# Substitutions in a nanobody against Sjögren's syndrome scleroderma autoantigen 1

The target was Sjögren's syndrome scleroderma autoantigen 1 from Ignisphaera aggregans, possibly a single domain of it.

Target sequence: MGSEIDRDTVVKRSVELMRSGATLLAEVCPLCRSPLFRLRSGEIVCPIHGRVMVVKTEEEVAEAGVIGVLTELEKKISNLLINRVKNISEDEASYDDARDIVMWLEAIERIERIKQMLKQVPEQRKRKAEEKHEEQ

Starting nanobody, numbered sequentially along the chain: QVQLQESGGGLVQPGGSLRLSCAASGSSISTLGLGWYRQAPGKQRELVAAISDTGTMMYADSVKGRFTISRDNAKNTVYLQMNSLKPEDTAVYYCTARDHSRRESYWGQGTQVTVSS

In silico complex, binder last:
């Protein structure tokens, strides 16, 4: 039984990727072992499988999981806000209600900031850190 | 020669979860690359996730952060944990295995996943 993965196709597409300015990576595709490429956009491409995300470390797996947990937390906080709004009387709104609402909104803002930081390409994270250093 | 059998598909509401299993027989999977593909009606079969014999994982952009592939070589099984399911995840999901030394690929029969309210 012959292979469906055509070596000539892998070579042809790899050459086209390199001509388009993609950078050859040290990693290979877990399934077909074709060389992987990084596009100028930062995306990773397998010549056979197209655009993919590659995960090699427990740290990278944990980061992806954190985004999922934060999204669920944000949903729960939003539901708490909805329920609080339903129960606040316009005549009896208190300082404690206002404080709790502000704290929950701050939590949502922090969640969104963390999610944005985790979604950034690692090089973008490095540039941000360098810009902070240069501010001295 | 490796035979693959998927299980765990079904009907689920948006936002729900499913865990697919693919049991292999005939040979050990320990040296194989393993993966999941899916095919929706009228669409081409597309890669969902793959895992190498050394544990390196690869995911399509459309499922990153929501799906997790894993392997259990002792049970000769590969899994796909699917969370936060969306209607566009509706498809037949196929397990595949690649024996690089023989340049052979093996495919399961597929299991239907339907995400609908």
């Amino acid at each position: 039984m012959g292979s469906e993965i055509d070596r000539d196709t892998v070579v042809k597409r790899s050459v086209e990727l390199m001509r388009s300015g993609a950078t050859l990576l040290a990693e290979v595709c877990p399934l077909c072992r074709s060389p992987l490429f990084r596009l100028r956009s930062g995306e990773i491409v397998c010549p056979i499988h197209g655009r993919v995300m590659v995960v090699k470390t427990e740290e990278e797996v944990a980061e992806a999981g954190v985004i999922g947990v934060l999204t669920e937390l944000e949903k729960k906080i939003s539901n708490l806000l909805i329920n609080r709004v339903k129960n606040i009387s316009e005549d009896e709104a208190s300082y404690d209600d206002a404080r709790d609402i502000v704290m929950w909104l701050e939590a949502i803002e922090r969640i969104e900031r963390i999610k944005q930081m985790l979604k950034q390409v690692p090089e973008q994270r490095k540039r941000k850190a360098e810009e902070k250093h240069e501010e001295q | 020669q490796v035979q693959l059998q998927e299980s765990g598909g079904g009907l689920v509401q948006p936002g729900g979860s499913l865990r697919l299993s693919c049991a292999a027989s005939g040979s050990s999977i320990s040296t194989l690359g393993l993966g999941w593909y899916r095919q929706a009606p009228g669409k081409q079969r597309e890669l969902v996730a793959a895992i190498s014999d050394t544990g390196t994982m690869m995911y399509a952009d459309s499922v990153k952060g929501r799906f997790t592939i894993s392997r259990d070589n002792a049970k000769n099984t590969v899994y796909l944990q699917m969370n936060s399911l969306k209607p566009e995840d509706t498809a037949v999901y196929y397990c595949t295995a690649r024996d690089h030394s023989r340049r052979e690929s093996y495919w399961g029969q597929g299991t239907q996943v339907t995400v609908s309210s």

Every structure and every effect on binding described here was computed, not measured in an experiment.

## Positions across the three CDRs

The first mutant carried R102K in the binder's CDR3 and was expected to bind about as well as the starting design, which remained the incumbent. Lysine keeps arginine's positive charge on a smaller end group. Neither design could be placed on the target with confidence, so there were no reliable contacts to compare.

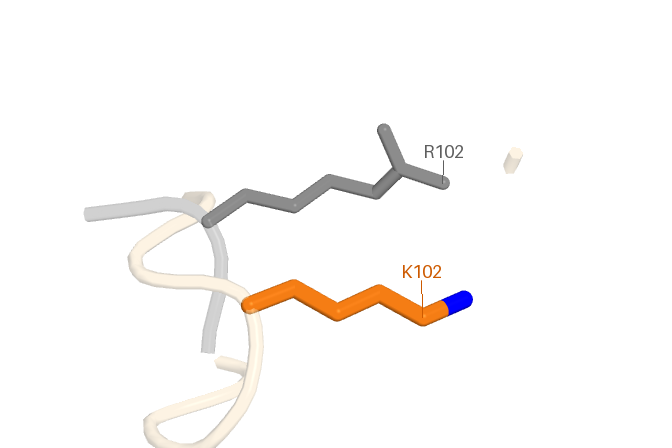
R102K, with no target residue near enough to draw; in all close-ups the old side chain is gray, the new one orange and target residues blue. Dashes in these pictures mark polar contacts in a single prediction; the text follows the consensus of the predictions, so the two can differ.

D53N, in CDR2, was neither favored nor disfavored by the calculation. It removed a negative charge while keeping nearly the same shape. The incumbent's uncertain placement left the role of D53 unknown, and the asparagine made no consistent contact with the target.

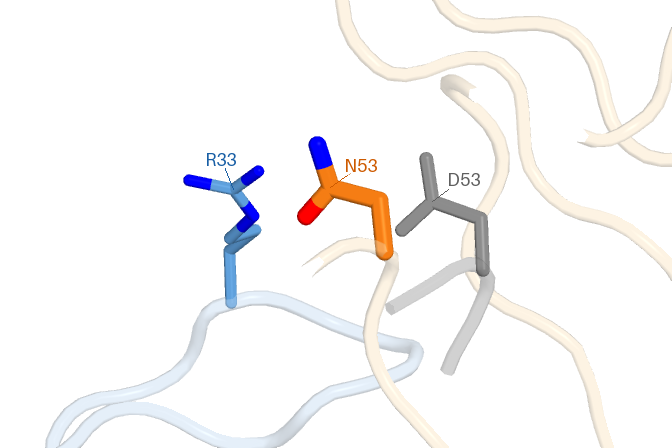
D53N beside target R33.

Cutting the same side chain back with D53A was also predicted to make little difference. Like asparagine, alanine found no lasting partner on the target. Together, the two mutants suggested that neither the charge nor the polar group at this position mattered much in the starting design.

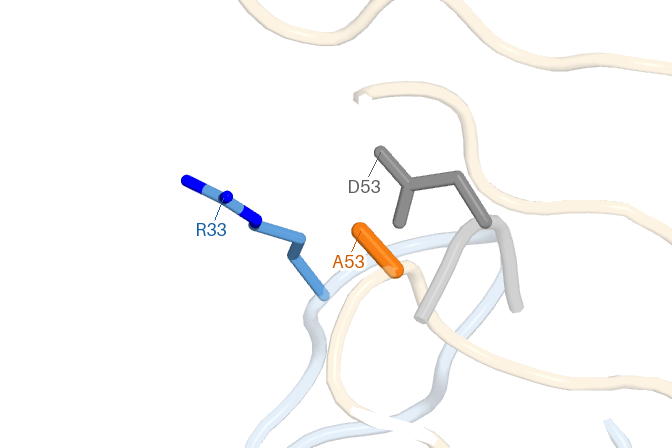
The D53A substitution, shown with target R33.

In CDR1, L34D left the predicted binding roughly unchanged. Replacing a hydrophobic side chain with a charged one is a drastic step, but the nanobody lacked a dependable pose both before and after. Such a tie said little about whether a well-formed interface would accept an acid here.

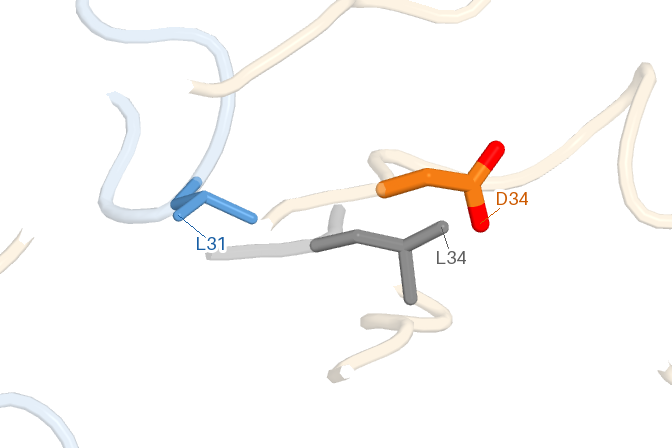
L34D near target L31.

The calculation was likewise indifferent to E104Y in CDR3. An aromatic ring offers more packing surface than glutamate, yet the mutant's position on the target stayed unresolved, and no contact could be assigned to the tyrosine.

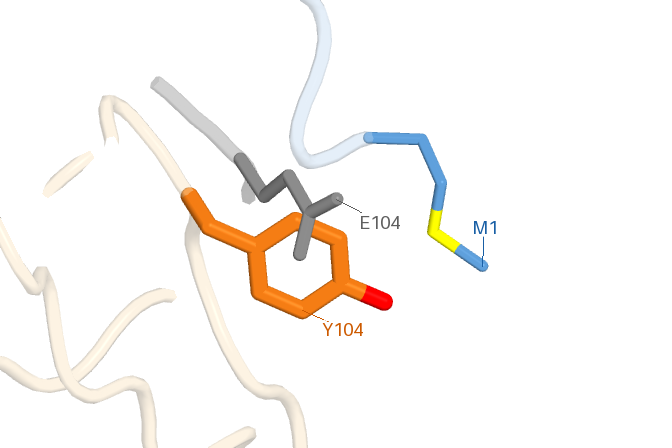
E104Y with target M1.

L34M was expected neither to help nor to hurt. Methionine kept this CDR1 position hydrophobic while adding flexibility, and it just grazed L31 in a target loop. That touch was apparently too light to matter.

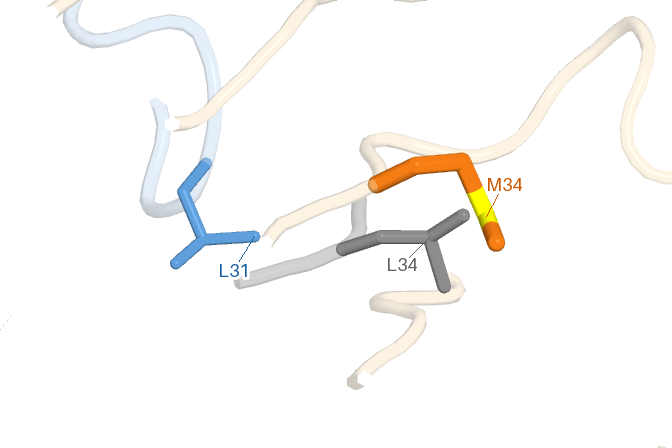
L34M alongside target L31.

Y59R, in CDR2, was disfavored by the calculation and was dropped. It exchanged an aromatic ring for a long, positively charged side chain. With neither mutant nor incumbent reliably docked, contacts could not explain the loss.

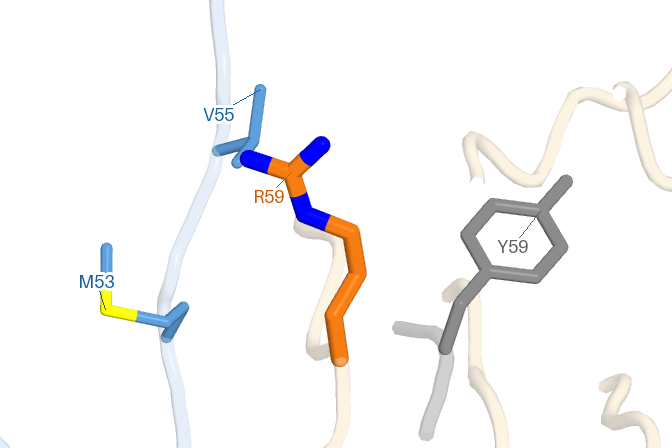
Y59R with target M53 and V55.

Reversing a CDR3 charge with E104R had no clear predicted effect. The pose remained as uncertain as before, and with glutamate, tyrosine and arginine all faring alike, position 104 showed no chemical preference. The starting design was still the incumbent.

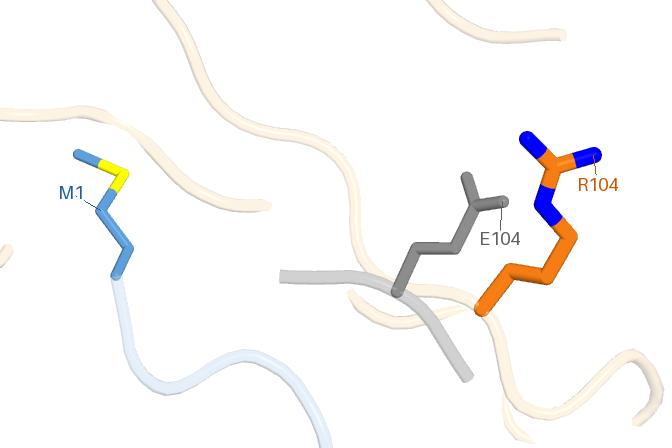
E104R, drawn with target M1.

## CDR3 and the target loop around R33

H100N was expected to help, and this mutant became the incumbent. The histidine had belonged to a design with no settled pose, whereas the asparagine packed against R33 in a target loop. A compact, neutral amide is a reasonable neighbor for arginine, since its oxygen can accept a hydrogen bond. It may have fitted there more easily than the bulkier ring, although the lack of reliable histidine contacts left that an inference.

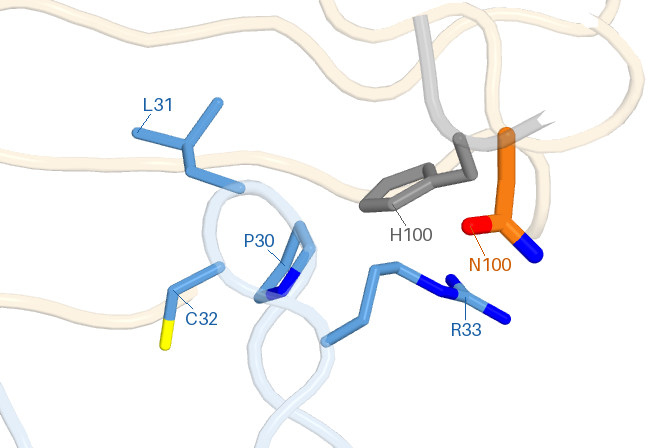
H100N facing target P30, L31, C32 and R33.

## CDR2 and the target strand at M53

On the new incumbent, Y59D was strongly disfavored. The binder's Y59 had formed a backbone-to-backbone hydrogen bond with target M53 and packed against M53 and V55, both in a strand. With aspartate there, the complex no longer had a trustworthy pose.

Aspartate can make the same backbone bond in principle, so the likelier problem was its side chain, which is short, charged and poorly suited to covering methionine and valine. The earlier loss with arginine fitted the same reading: charge of either sign seemed a poor replacement for a ring on this hydrophobic surface.

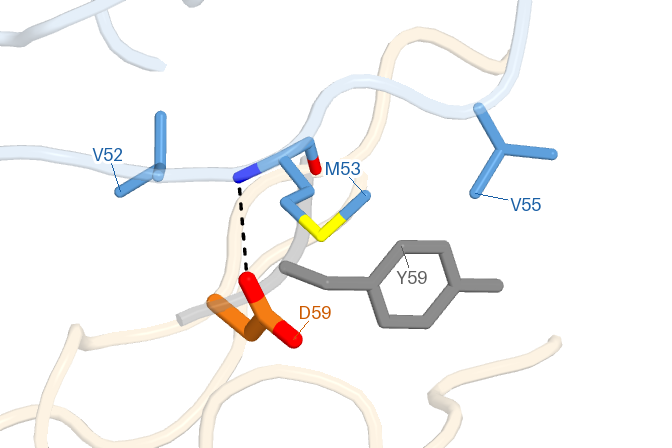
Y59D next to target V52, M53 and V55.

## The far end of CDR3

S105Q was expected to hurt and was not kept. The binder's serine had made no persistent contact, while the longer glutamine brushed target S3 and L31. These faint contacts did not account for the decline, but they showed that reaching the target is not in itself a gain.

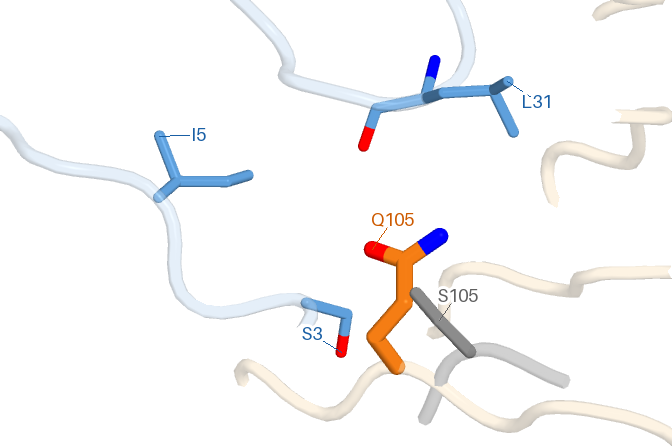
S105Q with target S3, I5 and L31.

## CDR2 against the target's hydrophobic surface

The calculation disfavored M57L, so methionine stayed. The binder's M57 had made a backbone hydrogen bond with target V55 and packed on both V55 and the helical V61. Leucine preserved the bond and the V55 packing but lost V61, plausibly because its branched side chain has less reach.

Elsewhere in this mutant, binder D61 gained a salt bridge with target R51, while binder R103 came close to the like-charged target R7. The outcome therefore could not be traced to the lost packing alone.

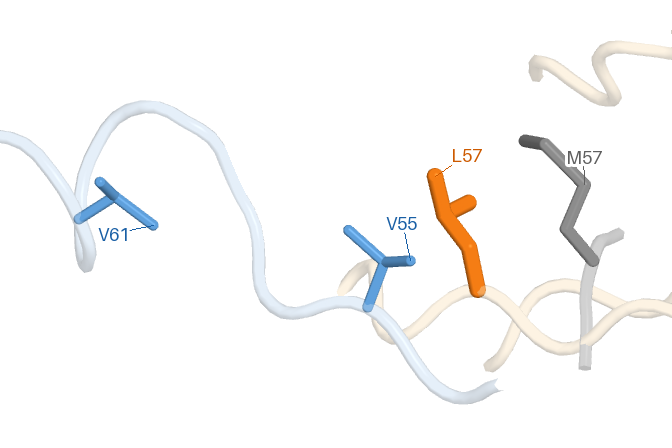
M57L with target V55 and V61.

S52W was expected to help greatly, and it joined H100N in a new incumbent. The serine at this CDR2 position had packed only against target P30. Tryptophan kept that contact, extended to target E27, V28, L36 and V54, and formed a hydrogen bond to the backbone of V28. Its broad ring suits a mostly hydrophobic patch, and its ring NH can donate to a backbone carbonyl. The gain probably came from covering surface that serine was too small to reach.

Other contacts shifted too. Binder M58 traded packing on target C29 for V54, binder D61 came to rest against target R51, and binder R98 packed on target R33.

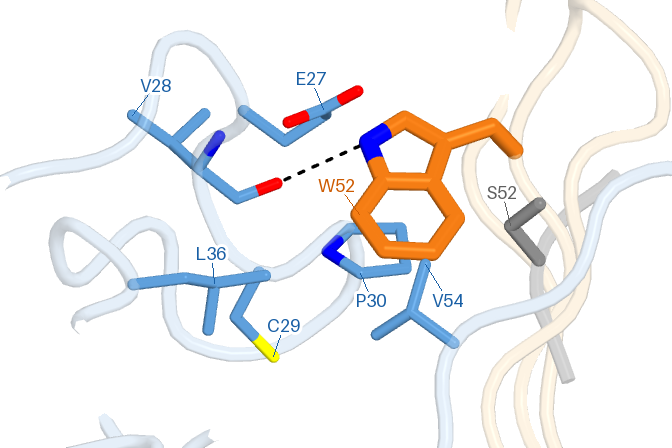
S52W among target E27, V28, C29, P30, L36 and V54.

Made on this tryptophan-bearing incumbent, M58F was expected to hurt badly. The binder's M58 had nestled against target P30, V52 and V54, two of which also touched W52. With phenylalanine, no convincing pose remained. Both side chains are hydrophobic, so shape was the more likely cause: a flexible methionine can bend into a space that may not admit a rigid ring.

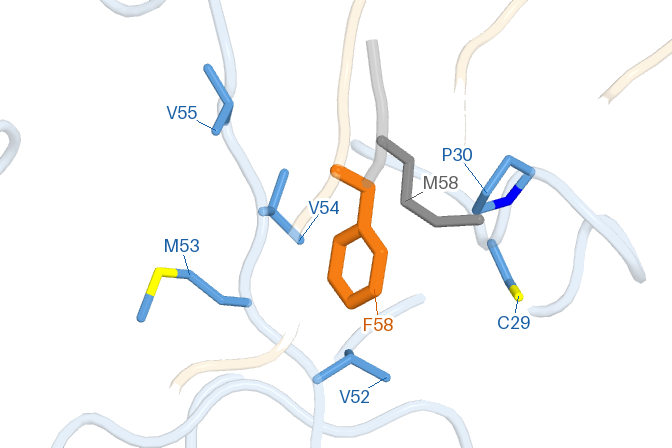
M58F amid target C29, P30, V52, M53, V54 and V55.

## CDR3 and CDR1 at the interface margin

E104R, repeated on the current incumbent, was again neither favored nor disfavored. This time the model was clear enough to show that neither glutamate nor arginine engaged the target steadily, which probably explained why the sign of the charge mattered so little. Glutamate was retained.

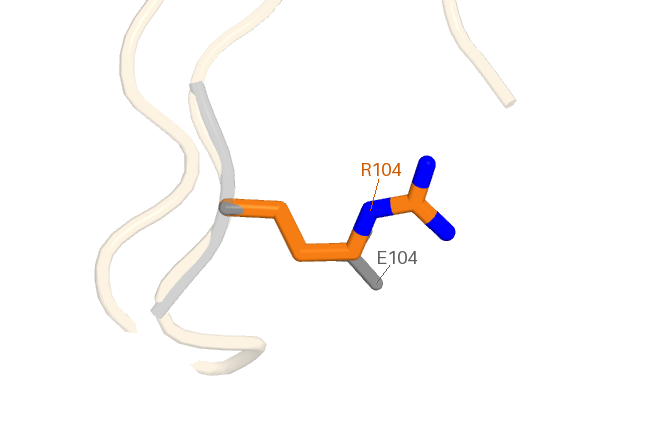
E104R, with no target residue within drawing range.

For L34I in CDR1, the calculation saw essentially no change, and the incumbent stood. Leucine and isoleucine each made only glancing contact with target L31. Binder A50 lost its packing on target P30 in the mutant, without an evident cost.

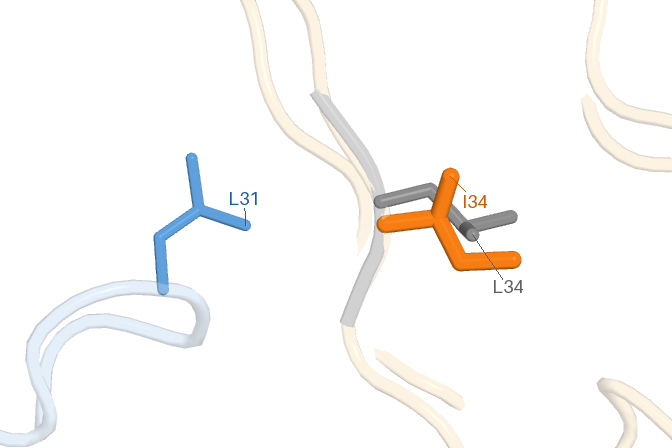
L34I beside target L31.

## The assembled interface

The best design overall carried S52W and H100N. The calculation favored it by a wide margin over the start, although its interface was modelled with only moderate confidence.

Final nanobody sequence: QVQLQESGGGLVQPGGSLRLSCAASGSSISTLGLGWYRQAPGKQRELVAAIWDTGTMMYADSVKGRFTISRDNAKNTVYLQMNSLKPEDTAVYYCTARDNSRRESYWGQGTQVTVSS

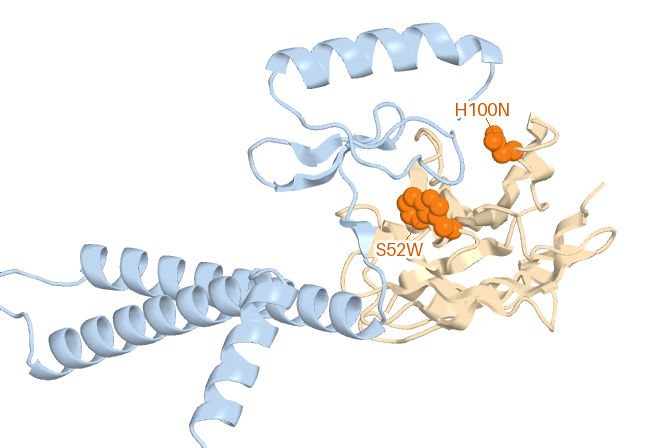
The whole final complex, with the target pale blue, the binder pale orange and the side chains that differ from the start as orange spheres.

The predictions favored a binder that used CDR2 to cover the target's hydrophobic surface, from the loop around P30 to the strand holding M53 to V55. Binder position 52 did best with tryptophan, which combined broad packing with a hydrogen bond to the target's V28 backbone. Positions 57 and 58 preferred long, flexible methionines, and position 59 an aromatic tyrosine, with the backbones of 57 and 59 bonding to target V55 and M53.

In CDR3, a small neutral amide was favored at position 100, and in the final model N100 both packed on target R33 and hydrogen-bonded to it. Support came from binder R98 against target L31 and R33, and from the framework, where Y37 hydrogen-bonded to target H49 and D61 formed a salt bridge with target R51. These supporting positions were never varied, nor was binder R103, whose closeness to target R7 remained a possible source of repulsion.

The substitutions tried at binder positions 34, 53, 102 and 104 offered no predicted benefit, though most were judged before the pose had settled. The predictions argued against leucine at 57, glutamine at 105 and charge at 59, most strongly against aspartate at 59 and a rigid phenylalanine ring at 58.